A binder at this site on the putative NrdI-like protein from the Terrabacteria group faced a mixed chemical problem. Loops and neighbouring helices presented leucines and prolines among polar side chains and exposed peptide groups. Covering nonpolar surface is generally favorable, but burying a polar group is costly unless a new partner replaces its hydrogen bonds to water.

Target sequence: MKIVYASRQGKTKELVQALGFDQTLQIESGQEVVNEPFVLFTYSDKVGETPDLVSQFLERNHQNLQAVVATGSLERHRETFCFGGQKVALKYGVPLLATINGRGSKTDEAKILEALAQLG

Starting nanobody: EVQLVESGGGVVQPGGSLRLSCAASGFTISEKDMYWYRQAAGIERELIASIWKGGITAYVDSVKGRFTISRDNSENTMYLQMNSLRAEDTGLYYCTARERRVTSTSLTRIDYWGQGTLVTVSS

Predicted starting complex, target first:
């Protein structure tokens, strides 16, 4: 399972690390190329927007996008919670597996792993 | 065989409401990712609403707060409740069931489409 993620303040990175996948890639430039199916973990930028780096990355890699896990902040952005990841899932017609507040909980981790196992 | 049949389209005035139905056969709707697309004249077909296998729903900005996607498992039918309709909502509406097959090196998407149901919003 290939995991690609974007993280601004480290919370999404912490979540991905806690899940323990062997193959992860952090989007740093938006110019990375992935030639295999991957699941995207992304935060929301500004007011519920997909981060620019994520959008750039997906312009060249979306054909391999399998699903999205969205992170956000209920405290700071309740009305636009996880909209950045939601917009990706809608734009490319792929499943949104979970919407996660902050770094997430142990229950969130278990839910994500179950959803990933069901992708096949 | 998978079949999807849309119904419920018609002519309404601005501010009106319609409920579209997508009757499914050949699969259980709760087991698939399901979508509504619409196509206005001269425009590419656009995805407007999603209901995913886990029950999460999402909408494009232009329909948020006005449209609601749902499923009735006992009737194996997906719905789109459309409220506060506007002229720009005019178009042919399609439901879609989506299947994905994944290997270590490839991702294949298989889409099943209905024939569409026409919605006209005019004064």
């Amino acid at each position: 399972m290939k995991i690609v993620y974007a993280s601004r303040q480290g919370k999404t990175k912490e979540l991905v690390q806690a899940l323990g996948f062997d193959q992860t890639l952090q989007i740093e430039s938006g110019q990375e190329v992935v030639n295999e199916p991957f699941v995207l973990f992304t935060y929301s930028d500004k007011v519920g927007e997909t981060p620019d780096l994520v959008s750039q990355f997906l312009e060249r890699n979306h054909q391999n996008l399998q699903a999205v896990v969205a992170t956000g902040s209920l405290e700071r952005h309740r009305e636009t919670f996880c909209f950045g990841g939601q917009k990706v899932a809608l734009k490319y017609g792929v499943p949104l597996l979970a919407t996660i507040n902050g770094r997430g909980s142990k229950t969130d981790e278990a839910k994500i792993l179950e959803a990933l196992a069901q992708l096949g | 065989e998978v079949q999807l049949v849309e119904s419920g389209g018609g002519v309404v005035q601005p501010g009106g409401s319609l409920r579209l139905s997508c009757a499914a056969s050949g699969f259980t709707i709760s087991e698939k990712d399901m979508y509504w697309y619409r196509q206005a004249a001269g425009i590419e077909r656009e995805l407007i609403a999603s209901i995913w296998k886990g029950g999460i729903t999402a909408y494009v900005d232009s329909v948020k707060g006005r449209f609601t996607i749902s499923r009735d498992n006992s009737e194996n039918t997906m719905y789109l409740q459309m409220n506060s309709l506007r002229a720009e909502d005019t178009g042919l509406y399609y439901c879609t069931a989506r299947e994905r097959r994944v290997t270590s090196t490839s991702l294949t998407r298989i889409d099943y489409w209905g024939q569409g149901t026409l919605v006209t919003v005019s004064s």

All structures and outcomes here were computed, and none came from an experiment. Numbering is sequential along each chain and follows no antibody scheme. Each variant was made from the baseline, the best design up to that point, and compared with it.

## Positions 100 and 102 in CDR3

In the variant Arg100→Gln + Val102→Ala, predicted target binding was enhanced. The binder's Arg100 had hydrogen-bonded to the backbone of target Gly93 and rested against Val94 and Pro95. Glutamine instead lay against target Gln66 and bonded to its backbone. Alanine at 102 kept valine's contact with target Pro37 but gave up Gln66, while binder Arg109 moved its hydrogen bond from the backbone of target Tyr92 to that of Leu65.

The shorter side chains may have let CDR3 settle along this loop, although their contributions could not be separated. Both entered the baseline.

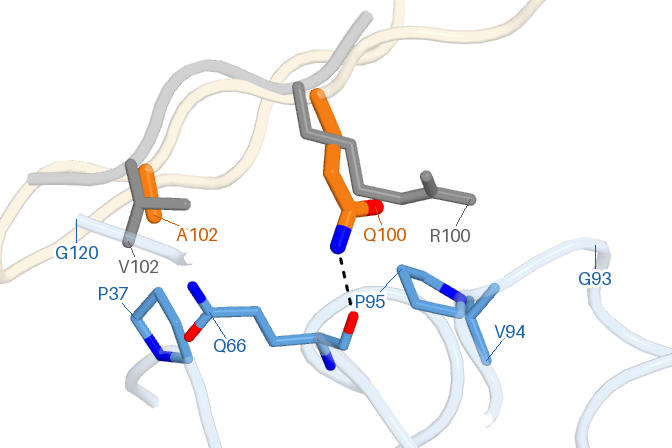
Arg100→Gln + Val102→Ala, with old side chains in gray, new ones in orange, and target residues including Pro37, Gln66, Gly93 and Pro95 in blue. In every panel, a dashed line is a polar contact in that particular model; the discussion ignores those that don't recur across predictions.

## Positions 35 and 102

Judged against the baseline, Tyr35→Lys + Ala102→Phe conferred greatly diminished predicted binding. Tyr35 in CDR1 had touched target Gly93 and bonded to its backbone, and Ala102 had met target Pro37. The variant could not be placed reliably on the target. A buried charge at 35 or crowding at 102 might have been responsible, and neither replacement was kept.

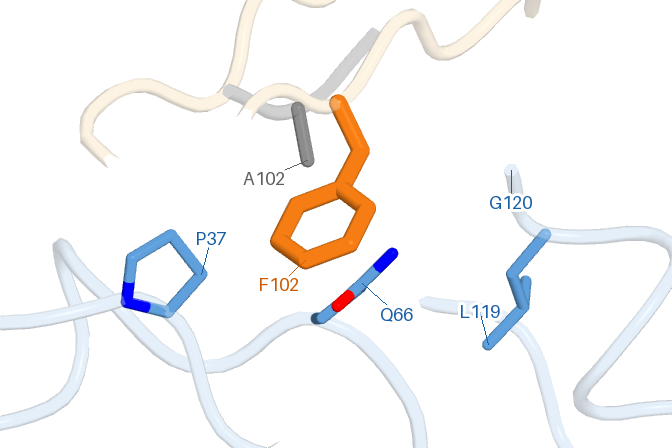
Ala102→Phe, with target Pro37, Gln66, Leu119 and Gly120.

## An amide at position 107

The computed effect of Leu107→Asn on binding was strongly unfavorable. This CDR3 leucine had nestled against target Pro37, Asn64 and Gln66, whereas no dependable complex emerged with asparagine. The two side chains are similar in size, which suggested that the patch needed a nonpolar partner despite its own amides. Leucine stayed.

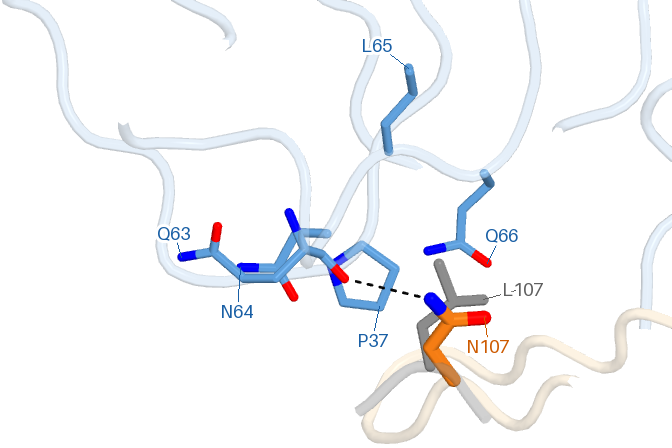
Leu107→Asn, with target Pro37 and the stretch from Gln63 to Gln66.

## Proline at position 33

With Asp33→Pro, the binder was predicted to bind the target far less readily. Asp33 in CDR1 had rested on target Pro95, but the variant's position on the target was uncertain. Proline restricts the backbone and lacks an amide hydrogen, so it may have distorted the end of CDR1. It was discarded.

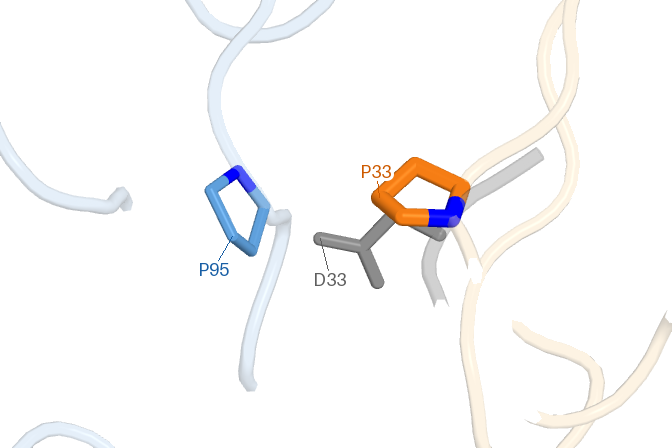
Asp33→Pro, with target Pro95.

## An aromatic ring at position 33

In the variant Asp33→Phe, modelled target binding was enhanced. Phenylalanine retained the contact with target Pro95, and the neighbouring CDR2 changed partners. Binder Trp52 left target Ala89 and Leu96, lost its bond to the Val94 backbone, and settled against Leu97 and Leu119. Binder Lys53 gained a hydrogen bond to the backbone of target Gln118.

Aromatic faces pair well with proline rings and cost less to dehydrate than a carboxylate, which plausibly contributed alongside the rearrangement. Phe33 joined the baseline.

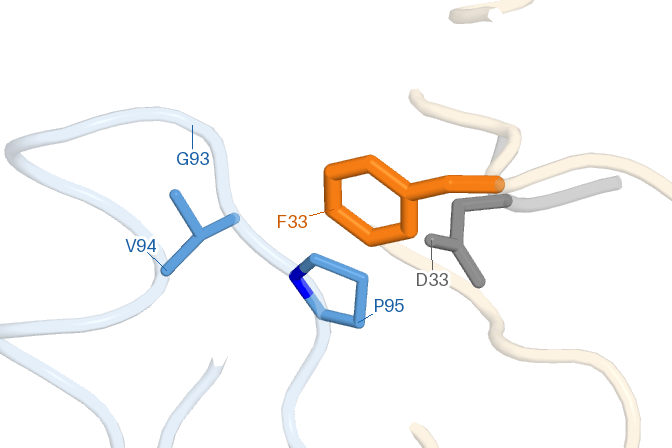
Asp33→Phe, with target Gly93, Val94 and Pro95.

## A branched chain at position 33

Against the new baseline, Phe33→Ile conferred much weaker predicted binding. Isoleucine still met target Pro95, but binder Trp52 lost touch with target Leu119. Hydrophobicity alone thus seemed insufficient: the flat ring may have fitted the proline better and helped to position Trp52. Phenylalanine was retained.

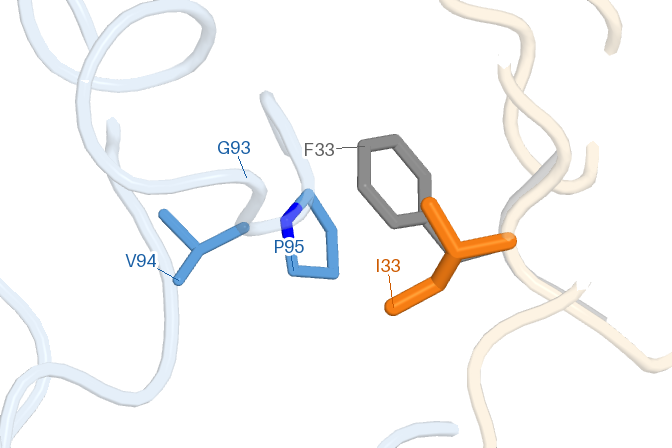
Phe33→Ile, with target Gly93, Val94 and Pro95.

## A charge at position 56

The predicted effect of Ile56→Lys on binding was highly unfavorable. Ile56 in CDR2 had lain against target Leu96, and the lysine variant had no well-defined placement. Bringing an ammonium group onto this nonpolar stretch probably carried a dehydration cost with little in return. The baseline kept isoleucine.

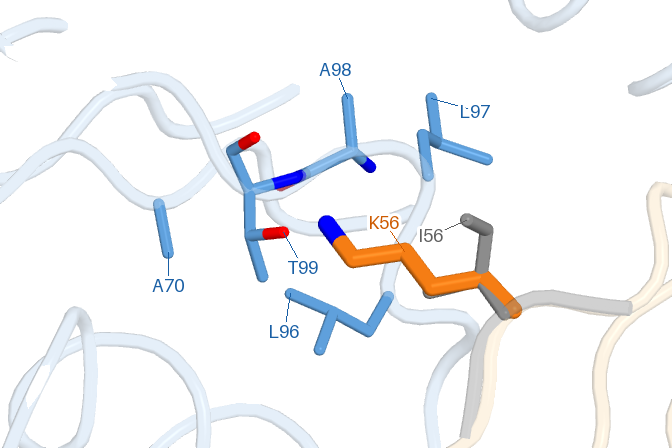
Ile56→Lys, superimposed on the earlier design's pose, with target residues including Leu96, Leu97 and Ala98.

## Positions 53 and 59 in CDR2

Carrying Lys53→Asn + Tyr59→Trp, the binder was expected to bind less readily. Lys53 had leaned on target Gln118 and bonded to its backbone; asparagine still hydrogen-bonded to that residue but lost the packing. Tryptophan at 59, like tyrosine, only grazed target Gln86 and Leu90. Elsewhere, binder Trp52 gained contact with target Ala115, while the salt bridge from binder Asp61 to target Lys87 disappeared.

The losses may have outweighed the gain, but neither replacement could be singled out. Both were dropped.

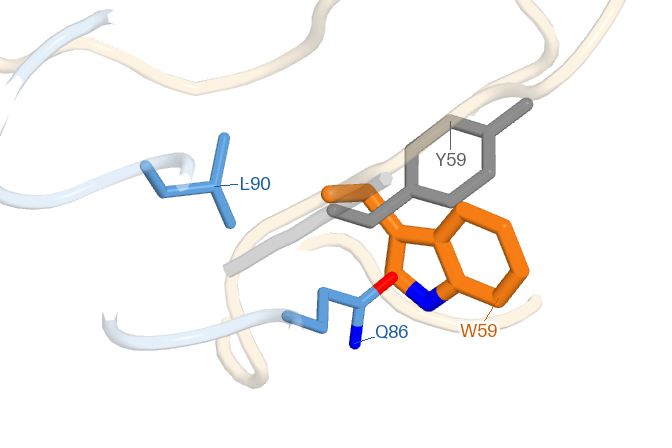
Tyr59→Trp, with target Gln86 and Leu90.

## A methyl group at position 98

In the variant Arg98→Ala, computed target binding was sharply diminished. Arg98 in CDR3 had pressed against target Gly93 and hydrogen-bonded to its backbone. With alanine, no reliable arrangement of the complex was found. A methyl group has neither arginine's reach nor its donors, so the change probably removed an anchor to this loop. Arginine remained.

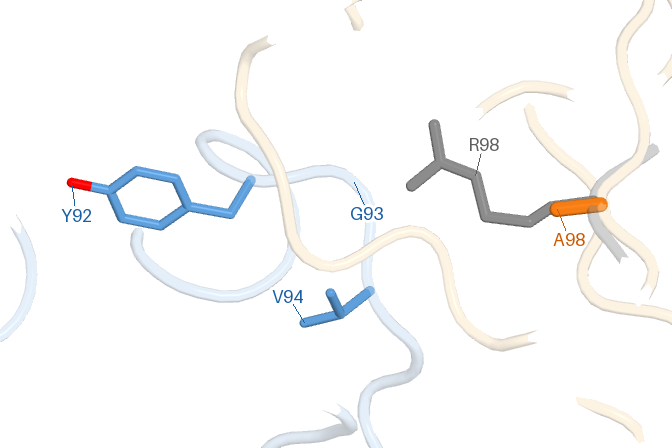
Arg98→Ala, overlaid on the earlier design's pose, with target Tyr92, Gly93 and Val94.

## Methionine at position 35

Judged against the baseline, Tyr35→Met conferred greatly improved predicted binding. By this stage Tyr35 only brushed target Gly93, and methionine did the same. Binder Ile56 gained contact with target Leu97, while binder Arg98 ceased to pack against Gly93 but kept its hydrogen bond.

These small shifts did not readily explain so large a gain. A flexible side chain may simply have let its neighbours sit more comfortably. Met35 was carried forward.

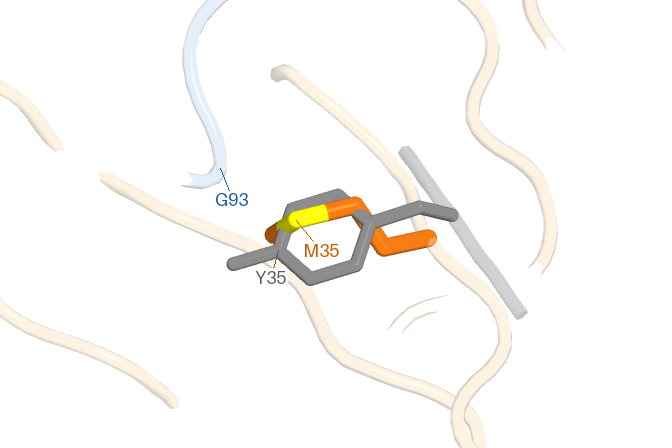
Tyr35→Met, with target Gly93.

## Positions 100 and 106 in CDR3

The modelled effect of Gln100→Arg + Ser106→Thr on binding was strongly unfavorable. Arginine returned to target Val94 and Pro95, giving up glutamine's bond to the Gln66 backbone without recovering the original bond to Gly93. Threonine at 106, like serine, made only glancing contact with target Pro37. The contacts pointed to position 100 as the likelier cause, though the paired change could not establish this. The baseline stood.

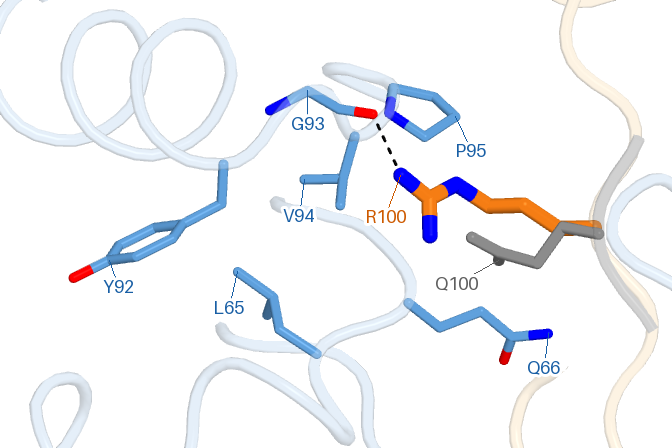
Gln100→Arg, with target residues including Gln66, Gly93, Val94 and Pro95.

## Positions 33 and 56

With Phe33→Ile + Ile56→Ser, the binder was predicted to bind much less readily. Phe33 had covered target Gly93, Val94 and Pro95, and Ile56 had continued along Leu96, Leu97 and Ala98. The variant yielded no trustworthy binding geometry. Isoleucine at 33 had already fared badly alone, so any further cost of a small, polar serine at 56 remained an inference. Neither replacement was adopted.

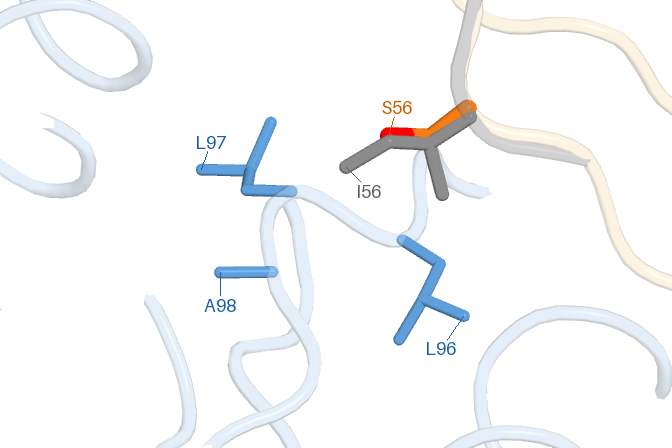
Ile56→Ser, superimposed on the earlier design's pose, with target Leu96, Leu97 and Ala98.

## The hydroxyl at position 59

In the variant Tyr59→Phe, predicted target binding was essentially preserved. Both residues hydrogen-bonded to target Gln86 through their own backbone, which probably explained why the hydroxyl was dispensable. With no clear gain, the baseline kept tyrosine.

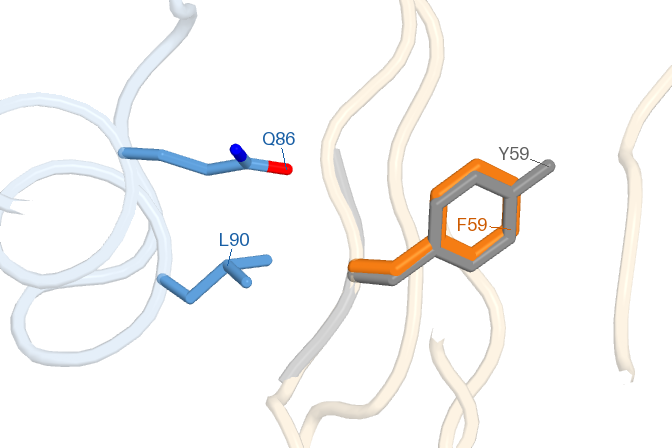
Tyr59→Phe, with target Gln86 and Leu90.

## A charge at position 104

Relative to the baseline, Ser104→Arg conferred no appreciable change in computed binding. Either side chain at this CDR3 position merely skimmed target Glu36 and Pro37. Arginine formed no salt bridge with the glutamate and presumably stayed largely in water. Serine was retained.

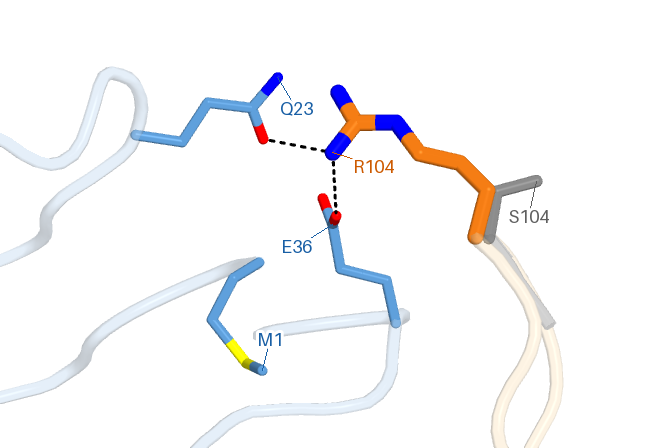
Ser104→Arg, with target Met1, Gln23 and Glu36.

## Leucine at position 109

The predicted effect of Arg109→Leu on binding was close to null. Arg109 in CDR3 had bonded to the backbone of target Gln63 and Leu65, whereas leucine found no lasting partner. Meanwhile, binder Trp52 gained a hydrogen bond to target Gln118, and binder Gln100 gained packing and hydrogen bonding with target Gln66. These may have offset the loss. The replacement was not carried forward.

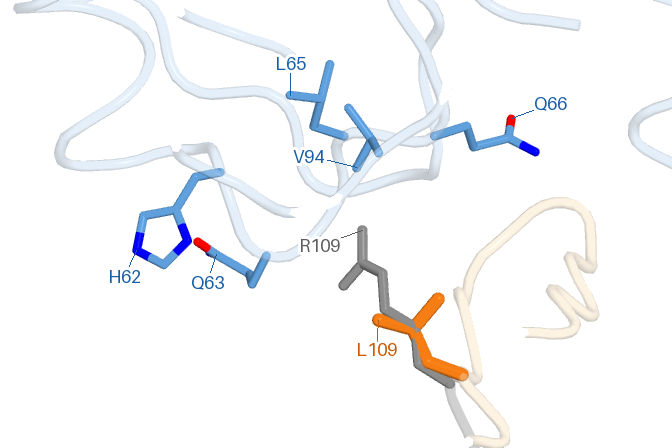
Arg109→Leu, with target residues including Gln63, Leu65 and Gln66.

## The resulting design

The best design carried Asp33→Phe + Tyr35→Met + Arg100→Gln + Val102→Ala. Its interface was modelled with confidence, and its predicted binding was far better than that of the starting nanobody.

Final sequence: EVQLVESGGGVVQPGGSLRLSCAASGFTISEKFMMWYRQAAGIERELIASIWKGGITAYVDSVKGRFTISRDNSENTMYLQMNSLRAEDTGLYYCTAREQRATSTSLTRIDYWGQGTLVTVSS

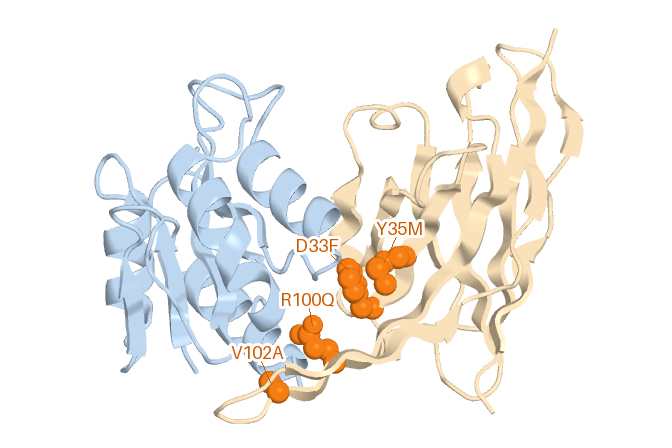
The whole final complex, with the target in pale blue, the binder in pale orange, and side chains that differ from the start as orange spheres.

The predictions favored closely fitted nonpolar cover along the target stretch from Gly93 to Ala98. On the binder, this meant an aromatic ring at 33 against target Pro95, tryptophan at 52 reaching Leu97 and Leu119, and an aliphatic chain at 56. A separate patch around target Pro37 favored leucine at binder position 107, and methionine was preferred to tyrosine at 35 despite little direct contact.

They also favored donors that reached the target's backbone: binder Arg98 to Gly93, Lys53 to Gln118, and Gln100 to Gln66, the last accompanied by a small residue at 102. The evidence for 53, 100 and 102 came only from paired replacements. The binder's framework added Leu47 and Val60 against target Leu90, Lys64 against Phe83, and a salt bridge from Asp61 to Lys87, although none of these was varied. Binder positions 104 and 109, and the hydroxyl at 59, appeared tolerant of change.

The predictions argued against proline or isoleucine at 33, lysine at 56, truncation at 98 and a polar amide at 107. They likewise disfavored the pairs Lys35 with Phe102, Asn53 with Trp59, and Arg100 with Thr106.